The target is a YlbF family regulator from Planctomycetota.

Target sequence: MDDIVALAERLGKAIAASPQAAKLNAARKALEAEAETAQLLKDYNAQARKIAQLEDQQKPVEVQDKHKLEELHNRLAASQTFKSFTIAQVEYVDLMRKVNQAISRNIGEADRTRQPPAPA

Starting binder: STPGERRARKRRINQLVKELLQAQVGRELAPDGFFKRLRELRESGASEEAIAELRARHETAMVQYDELIEKLARPLAAEVKAEDAD

Folding the sequences together gives this model.
Amino acid sequence: MDDIVALAERLGKAIAASPQAAKLNAARKALEAEAETAQLLKDYNAQARKIAQLEDQQKPVEVQDKHKLEELHNRLAASQTFKSFTIAQVEYVDLMRKVNQAISRNIGEADRTRQPPAPA
Amino acid sequence: STPGERRARKRRINQLVKELLQAQVGRELAPDGFFKRLRELRESGASEEAIAELRARHETAMVQYDELIEKLARPLAAEVKAEDAD
């Protein structure tokens, strides 16, 4: 048990030291430092939550609500800082997926994705 | 590349960013919805089998969100790299 936990701590430290973690941390700081883009992201998330709540309540989503989300999306898509942050997030999630697959593969859960092994 | 090809690339990037944001928000909200629904089942006296089914569906949804996010991220990264090189 202690040996397994020690290995998990080493893995956590390796993940924290990875290029993916560093890139994500830097991109997050850059996004937070760009006030206009940071506010756009907050507004987008708030508008998306509003629309999701209306749909959950089976209430109509107004045309104005959809237009506001599209406008926020277009402004975010124009930001290189937001694009870089998005890519960094996805690269980090991909790292974590690979880590989880390696763990699952070795404890008998490798077939969850149903991907065939590559031929030799 | 031509101006038409650059416009097409920008449209593809915008669509991928929109889909990725939607998937990320869905993933972010899913735990709140799960815990709200779990509380409702417990207050109604739902069986342990109903609670286990809810938990299994939540776990499956989280995997599906992660898979969708990764599926969208690869072409987005490729398109952004190509745009930067152009």
């Amino acid at each position: 048990m202690d040996d397994i936990v020690a290995l998990a701590e080493r893995l956590g430290k390796a993940i924290a030291a990875s290029p993916q973690a560093a890139k994500l941390n830097a991109a997050r700081k850059a996004l937070e430092a760009e006030a206009e883009t940071a506010q756009l992201l907050k507004d987008y998330n708030a508008q998306a939550r509003k629309i999701a709540q209306l749909e959950d309540q089976q209430k109509p989503v107004e045309v104005q609500d959809k237009h506001k989300l599209e406008e926020l999306h277009n402004r975010l898509a124009a930001s290189q800082t937001f694009k870089s942050f998005t890519i960094a997030q996805v690269e980090y999630v991909d790292l974590m997926r690979k880590v989880n697959q390696a763990i699952s593969r070795n404890i008998g859960e490798a077939d969850r994705t149903r991907q065939p092994p590559a031929p030799a | 590349s031509t101006p038409g090809e650059r416009r097409a690339r920008k449209r593809r990037i915008n669509q991928l960013v929109k889909e990725l944001l939607q998937a990320q928000v869905g993933r972010e909200l899913a735990p709140d919805g799960f815990f709200k629904r779990l509380r409702e089942l417990r207050e109604s006296g739902a069986s342990e089998e109903a609670i286990a089914e809810l938990r299994a569906r939540h776990e499956t949804a989280m995997v599906q969100y992660d898979e969708l996010i990764e599926k969208l991220a690869r072409p987005l990264a490729a398109e952004v790299k190509a745009e930067d090189a152009d």

Every structure, and every gain, loss or tie in binding described here, is computed rather than measured.

## Step 1: V17→I

The V17→I variant is predicted to bind about as well as the starting design. In the binder's first helix, V17 rests against target F82, whereas isoleucine only grazes target H73, F82 and K83. The extra carbon apparently finds no useful fit, and the starting design remains the current lead.

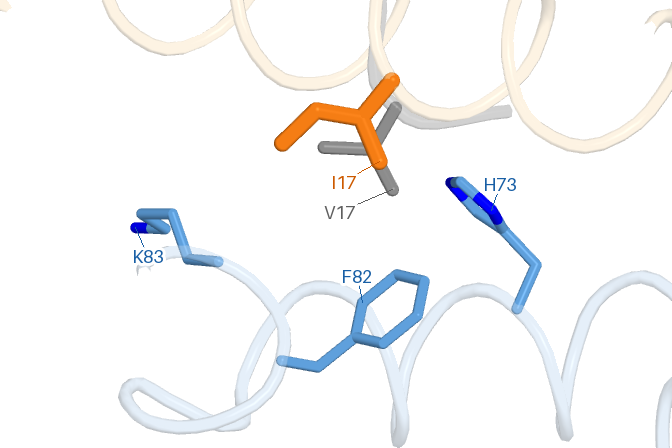
V17→I near target H73, F82 and K83, with the old side chain gray, the new one orange and target residues blue. In every panel, a dashed line is a polar contact in that particular model; only those that persist from model to model count as bonds in the text.

## Step 2: D66→K

For D66→K, predicted binding is lower. D66, in the second helix, has no lasting contact with the target, and the lysine variant cannot be placed reliably. Reversing the charge may be unfavorable near target R97, but the contacts do not explain the loss. Aspartate stays.

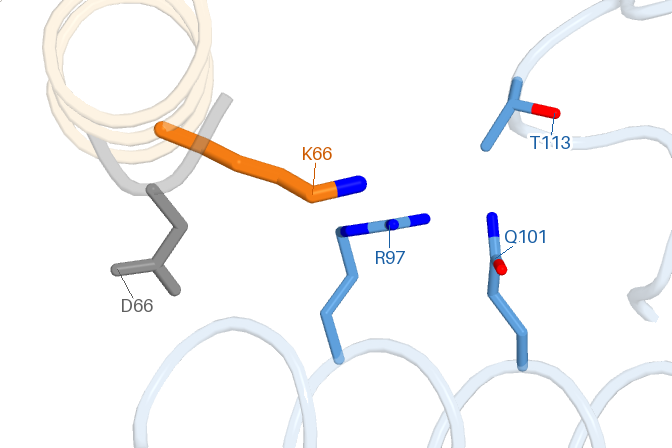
D66→K, overlaid on the earlier pose, with target R97, Q101 and T113.

## Step 3: V80→P

If V80→P is made, the current lead is expected to remain the better binder. V80 lies against target I87, while the proline variant has no dependable binding position. Proline lacks the amide hydrogen needed for helical hydrogen bonding and probably disturbs the second helix. Valine is retained.

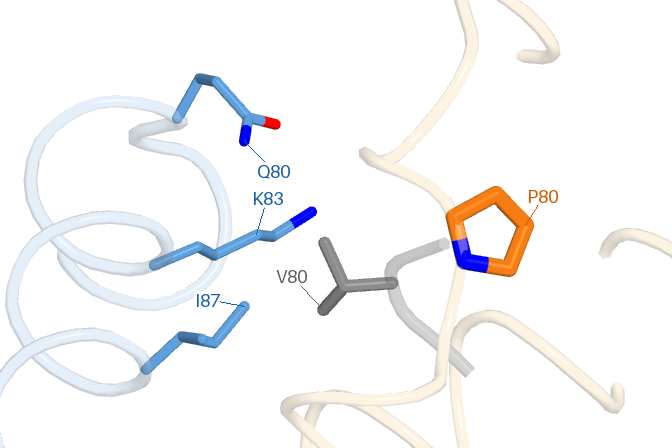
V80→P, overlaid on the earlier pose, with target Q80, K83 and I87.

## Step 4: I13→L, Q24→L, L29→Y and I69→M

Together, I13→L, Q24→L, L29→Y and I69→M weaken predicted binding. Beforehand, binder Q24 hydrogen-bonds to target Q89 and L29 touches target R49, while I13 and I69 have no regular partners. Leucine cannot supply the glutamine's hydrogen bond, but the variant's placement is uncertain and no single replacement can be blamed. All four are dropped.

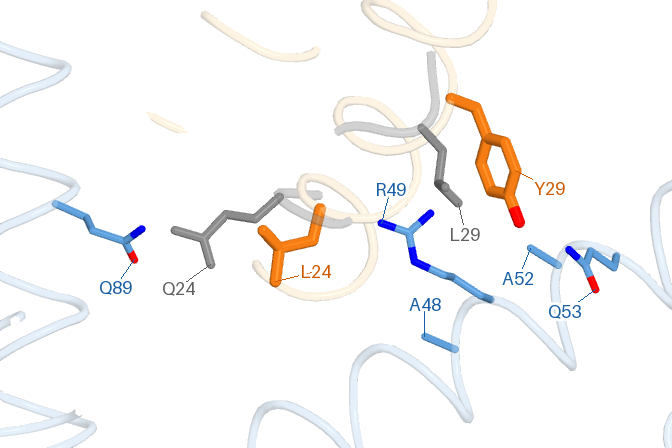
L29→Y and Q24→L, overlaid on the earlier pose, with target A48, R49, A52, Q53 and Q89.

## Step 5: K18→V

In this model, K18→V appears to leave the binder worse at binding the target. K18, in the first helix, lies along target H73 and forms a salt bridge with target E70. The variant yields no trustworthy complex, perhaps because valine has neither the reach nor the charge of lysine. K18 stays.

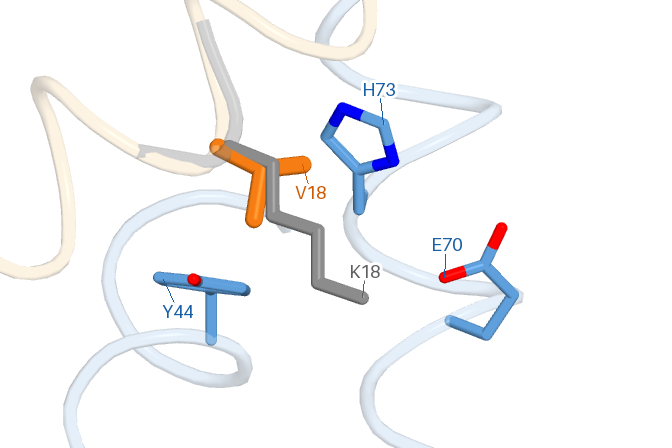
K18→V, overlaid on the earlier pose, with target Y44, E70 and H73.

## Step 6: L21→I

On this prediction, L21→I would make binding weaker. Binder L21 nestles against the rings of target Y44 and F82, and with isoleucine no clear binding arrangement emerges. The two side chains are equal in size but branch differently, which suggests that shape matters at this aromatic patch. Leucine is kept.

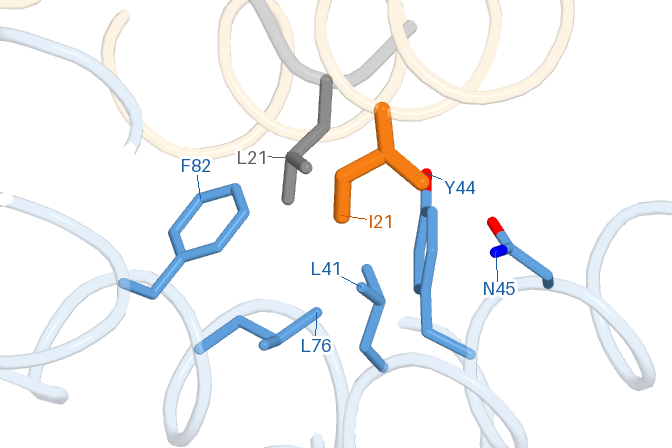
L21→I with target L41, Y44, N45, L76 and F82.

## Step 7: V80→W

The V80→W variant is predicted to bind about as well as the current lead. Tryptophan trades valine's contact with target I87 for target K83 and T86. The binder repositions, bringing its V25 against target N45 but taking V17 off target F82. Gains and losses seem to cancel, and the replacement is not adopted.

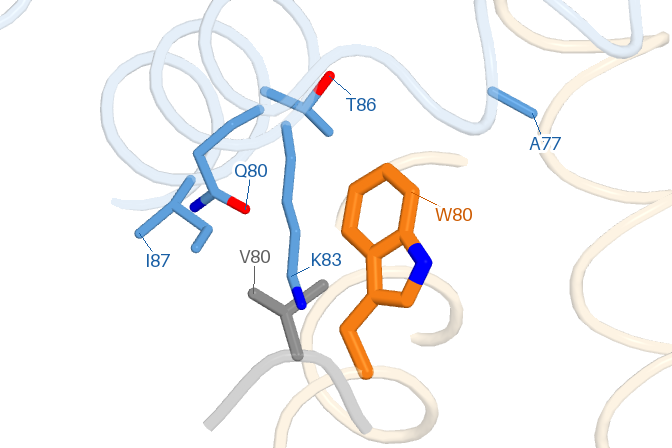
V80→W with target A77, Q80, K83, T86 and I87.

## Step 8: L29→I

For L29→I, computed binding is higher. Leucine at this first-helix position touches target R49, and isoleucine meets both R49 and A48. The binder also settles differently, allowing its R37 a salt bridge with target D56. Either the broader nonpolar contact or the new charge pair could account for the gain. This variant becomes the current lead.

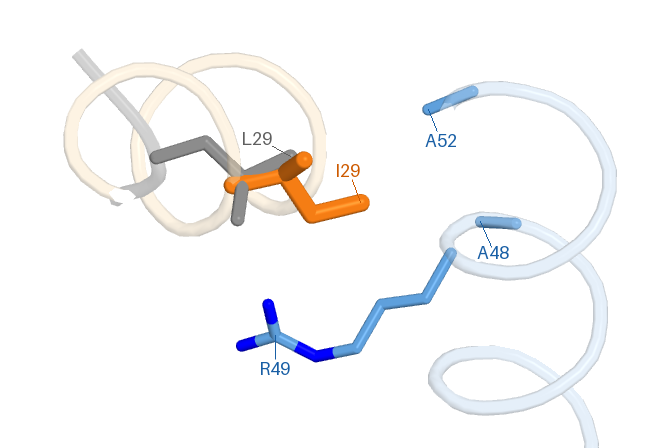
L29→I with target A48, R49 and A52.

## Step 9: R37→Y

With R37→Y, the current lead is expected to stay the stronger binder. Tyrosine still reaches target D56 from the first helix, but being neutral it cannot form arginine's salt bridge. This acidic site seems to prefer a positive partner, and R37 remains.

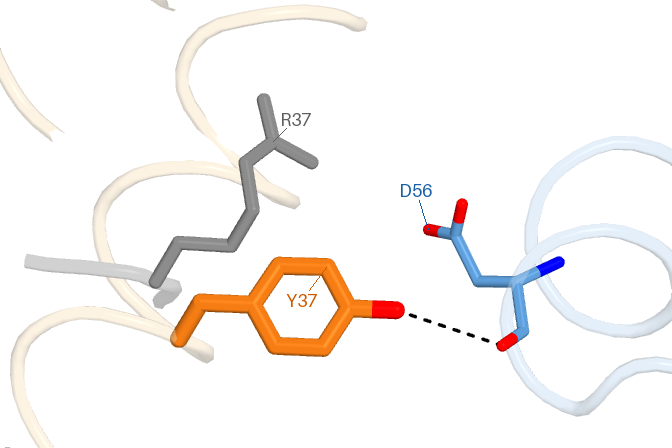
R37→Y with target D56.

## Step 10: V80→Y

V80→Y strengthens predicted binding. Tyrosine keeps valine's contact with target I87 and adds K83 and T86, covering the sites that tryptophan only exchanged in step 7. As the binder adjusts, its I69 and A73 meet target V93, and its E83 forms a salt bridge with target K83. The ring plausibly helps seat the second helix, and the variant is now the current lead.

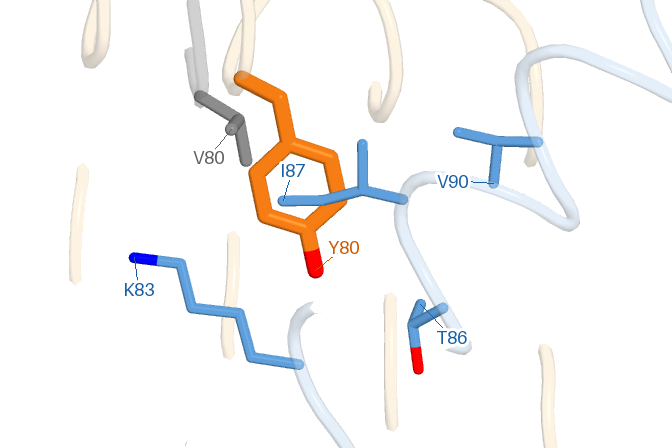
V80→Y with target K83, T86, I87 and V90.

## Step 11: R74→K

In this model, R74→K leaves the binder no better or worse at binding. R74, in the second helix, lies against target R97, placing two positive charges close together. Lysine has no persistent target contact, so any relief of repulsion may be offset by lost packing. The current lead keeps R74.

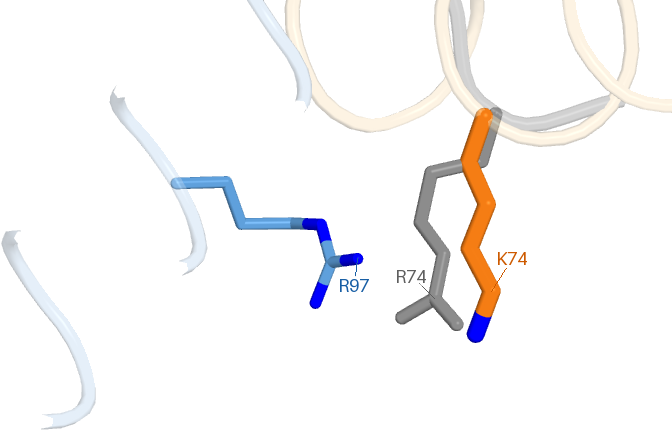
R74→K with target R97.

## Step 12: K18→Y

On this prediction, K18→Y would make binding much weaker. Tyrosine still touches target H73 but gives up the salt bridge to target E70. Binder Q22 gains a hydrogen bond to target Y44, while binder A73 and L76 lose target V93 and V90, respectively. With valine also unfavorable, the position appears to suit a long, flexible, positive side chain. Lysine stays.

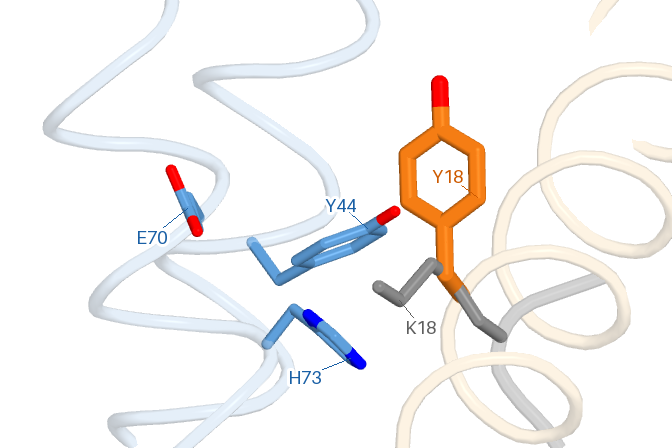
K18→Y with target Y44, E70 and H73.

## Step 13: Y80→W

The Y80→W variant is expected to bind less tightly than the current lead. Tryptophan retains target K83, T86 and I87 and adds F82, and binder L21 reaches target L76. However, the binder moves: its I69 and A73 leave target V93, and its L76 leaves target V90. The larger ring seems to gain local contact at the expense of the rest of the helix, so Y80 is kept.

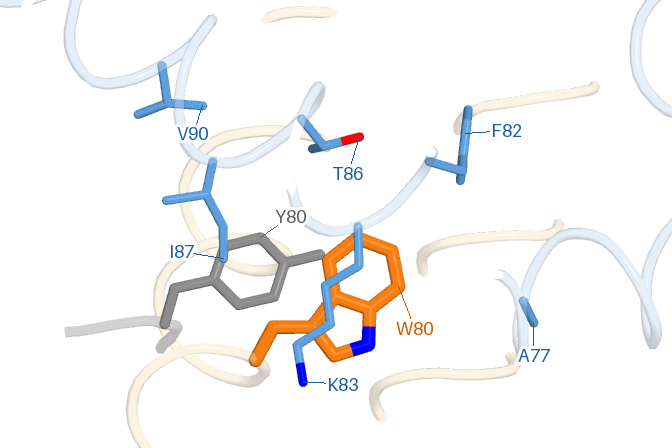
Y80→W with target A77, F82, K83, T86, I87 and V90.

## Step 14: E70→A

For E70→A, predicted binding is far lower. The binder's E70 lies against target R97, whereas alanine merely brushes target V93. The binder is displaced, and its I69, A73 and L76 lose their hold on target V93 and V90. A long acidic side chain beside the arginine may help position this helix. Glutamate is retained.

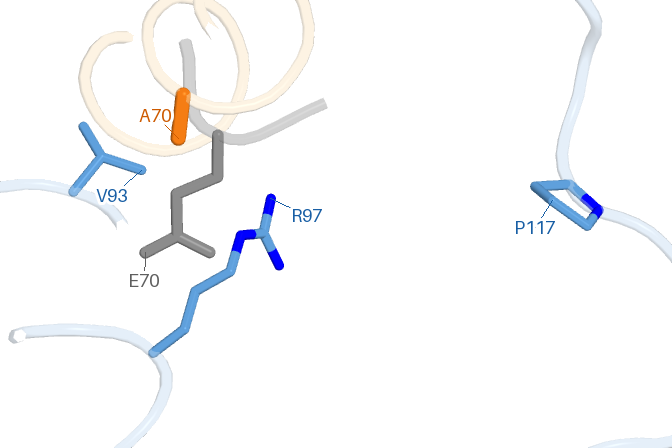
E70→A with target V93, R97 and P117.

## Step 15: R74→Y

If R74→Y is made, the current lead is predicted to be outperformed by a wide margin. Tyrosine removes the positive charge beside target R97, lies over target V90, V93 and D94, and hydrogen-bonds to R97 and to D94, including its backbone. Elsewhere, binder V17, L21 and L76 gain target A77, H73 and T86, respectively, while binder I69, E70 and A73 each give up a contact.

Since lysine withdrew from R97 without benefit, the gain probably owes much to a ring that covers nonpolar surface while its hydroxyl meets polar partners. The variant becomes the current lead.

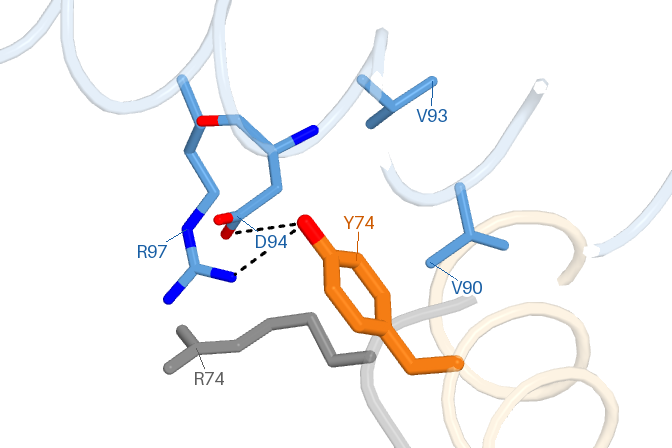
R74→Y with target V90, V93, D94 and R97.

## Step 16: Y74→R, Y80→V, K81→R and D84→N

Combined, Y74→R, Y80→V, K81→R and D84→N greatly weaken computed binding. In the second helix, R74 again brings its charge near target R97, and V80 keeps only target I87. Position 81 exchanges target I87 and E91 for a salt bridge with D94, while neutral N84 loses the salt bridge to target K83. The binder's placement also changes, rearranging first-helix contacts.

Removing both tyrosines, each favorable when introduced alone, is a likely cause, though the four effects cannot be separated. None of these replacements is carried forward from this step.

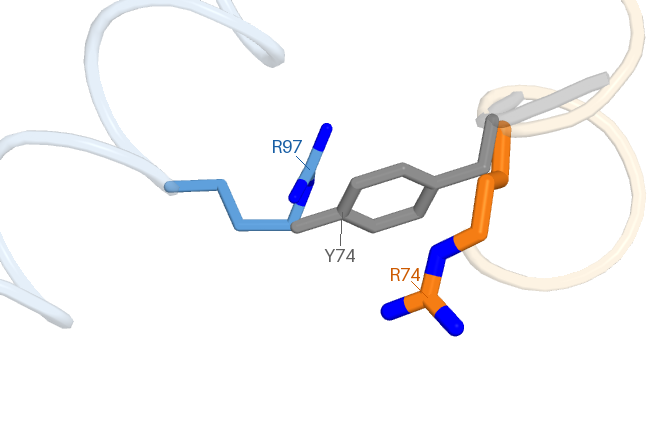
Y74→R with target R97, the old binder overlaid on the new pose.

## Step 17: Q22→H, P31→I, A73→L and K81→R

In this model, Q22→H, P31→I, A73→L and K81→R together leave the binder better at binding the target. H22, like the glutamine, only skims target Y44, and position 31 still has no regular partner. L73 lies against target Q89, where alanine only grazed V90. R81 preserves lysine's contact with target I87 and salt bridge with E91.

Binder K18 and K36 lose their salt bridges to target E70 and D56, and Y74 loses its hydrogen bond to the target's D94 backbone. Leucine's added reach or the removal of a helical proline could help, but no replacement is isolated and the contacts do not clearly explain the gain. All four are kept.

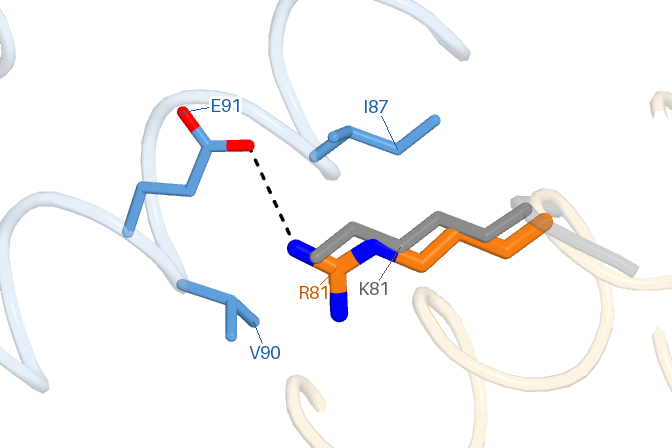
K81→R with target I87, V90 and E91.

The resulting design is the best overall and is predicted to bind far better than the starting one, through a confidently modelled interface. It carries Q22→H, L29→I, P31→I, A73→L, R74→Y, V80→Y and K81→R.

Final binder: STPGERRARKRRINQLVKELLHAQVGREIAIDGFFKRLRELRESGASEEAIAELRARHETAMVQYDELIEKLLYPLAAEYRAEDAD

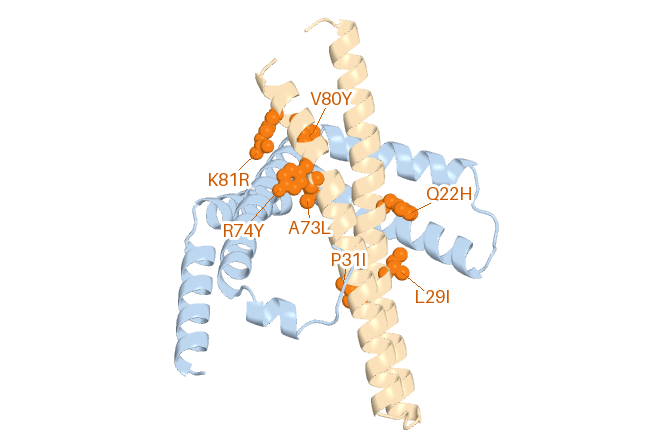
The final complex, with the target pale blue, the binder pale orange and side chains that differ from the start as orange spheres.

For this target, the predictions favor tyrosines at two positions of the binder's second helix. Y74 covers target V90 and V93 while hydrogen-bonding to D94 and R97, and Y80 spans target K83, T86 and I87. Complementary charges surround them: binder E70 pairs with target R97, R81 with E91, and E83 and D84 with K83.

In the first helix, the predictions favor aliphatic side chains of particular shapes: leucine at 21 against target Y44 and F82, valine or isoleucine at 17, and isoleucine at 29. Binder V25 adds nonpolar contact, and E28 and D32 pair with target R49. Lysine is preferred at 18, although its salt bridge is absent from the final model, and arginine is preferred to tyrosine at 37.

The predictions argue against shortening binder E70 to alanine, placing a positive residue at 66 or 74, and putting proline at 80. They also caution against bulk for its own sake, since tryptophan at 80 touches more of the target than tyrosine yet is predicted to bind less well.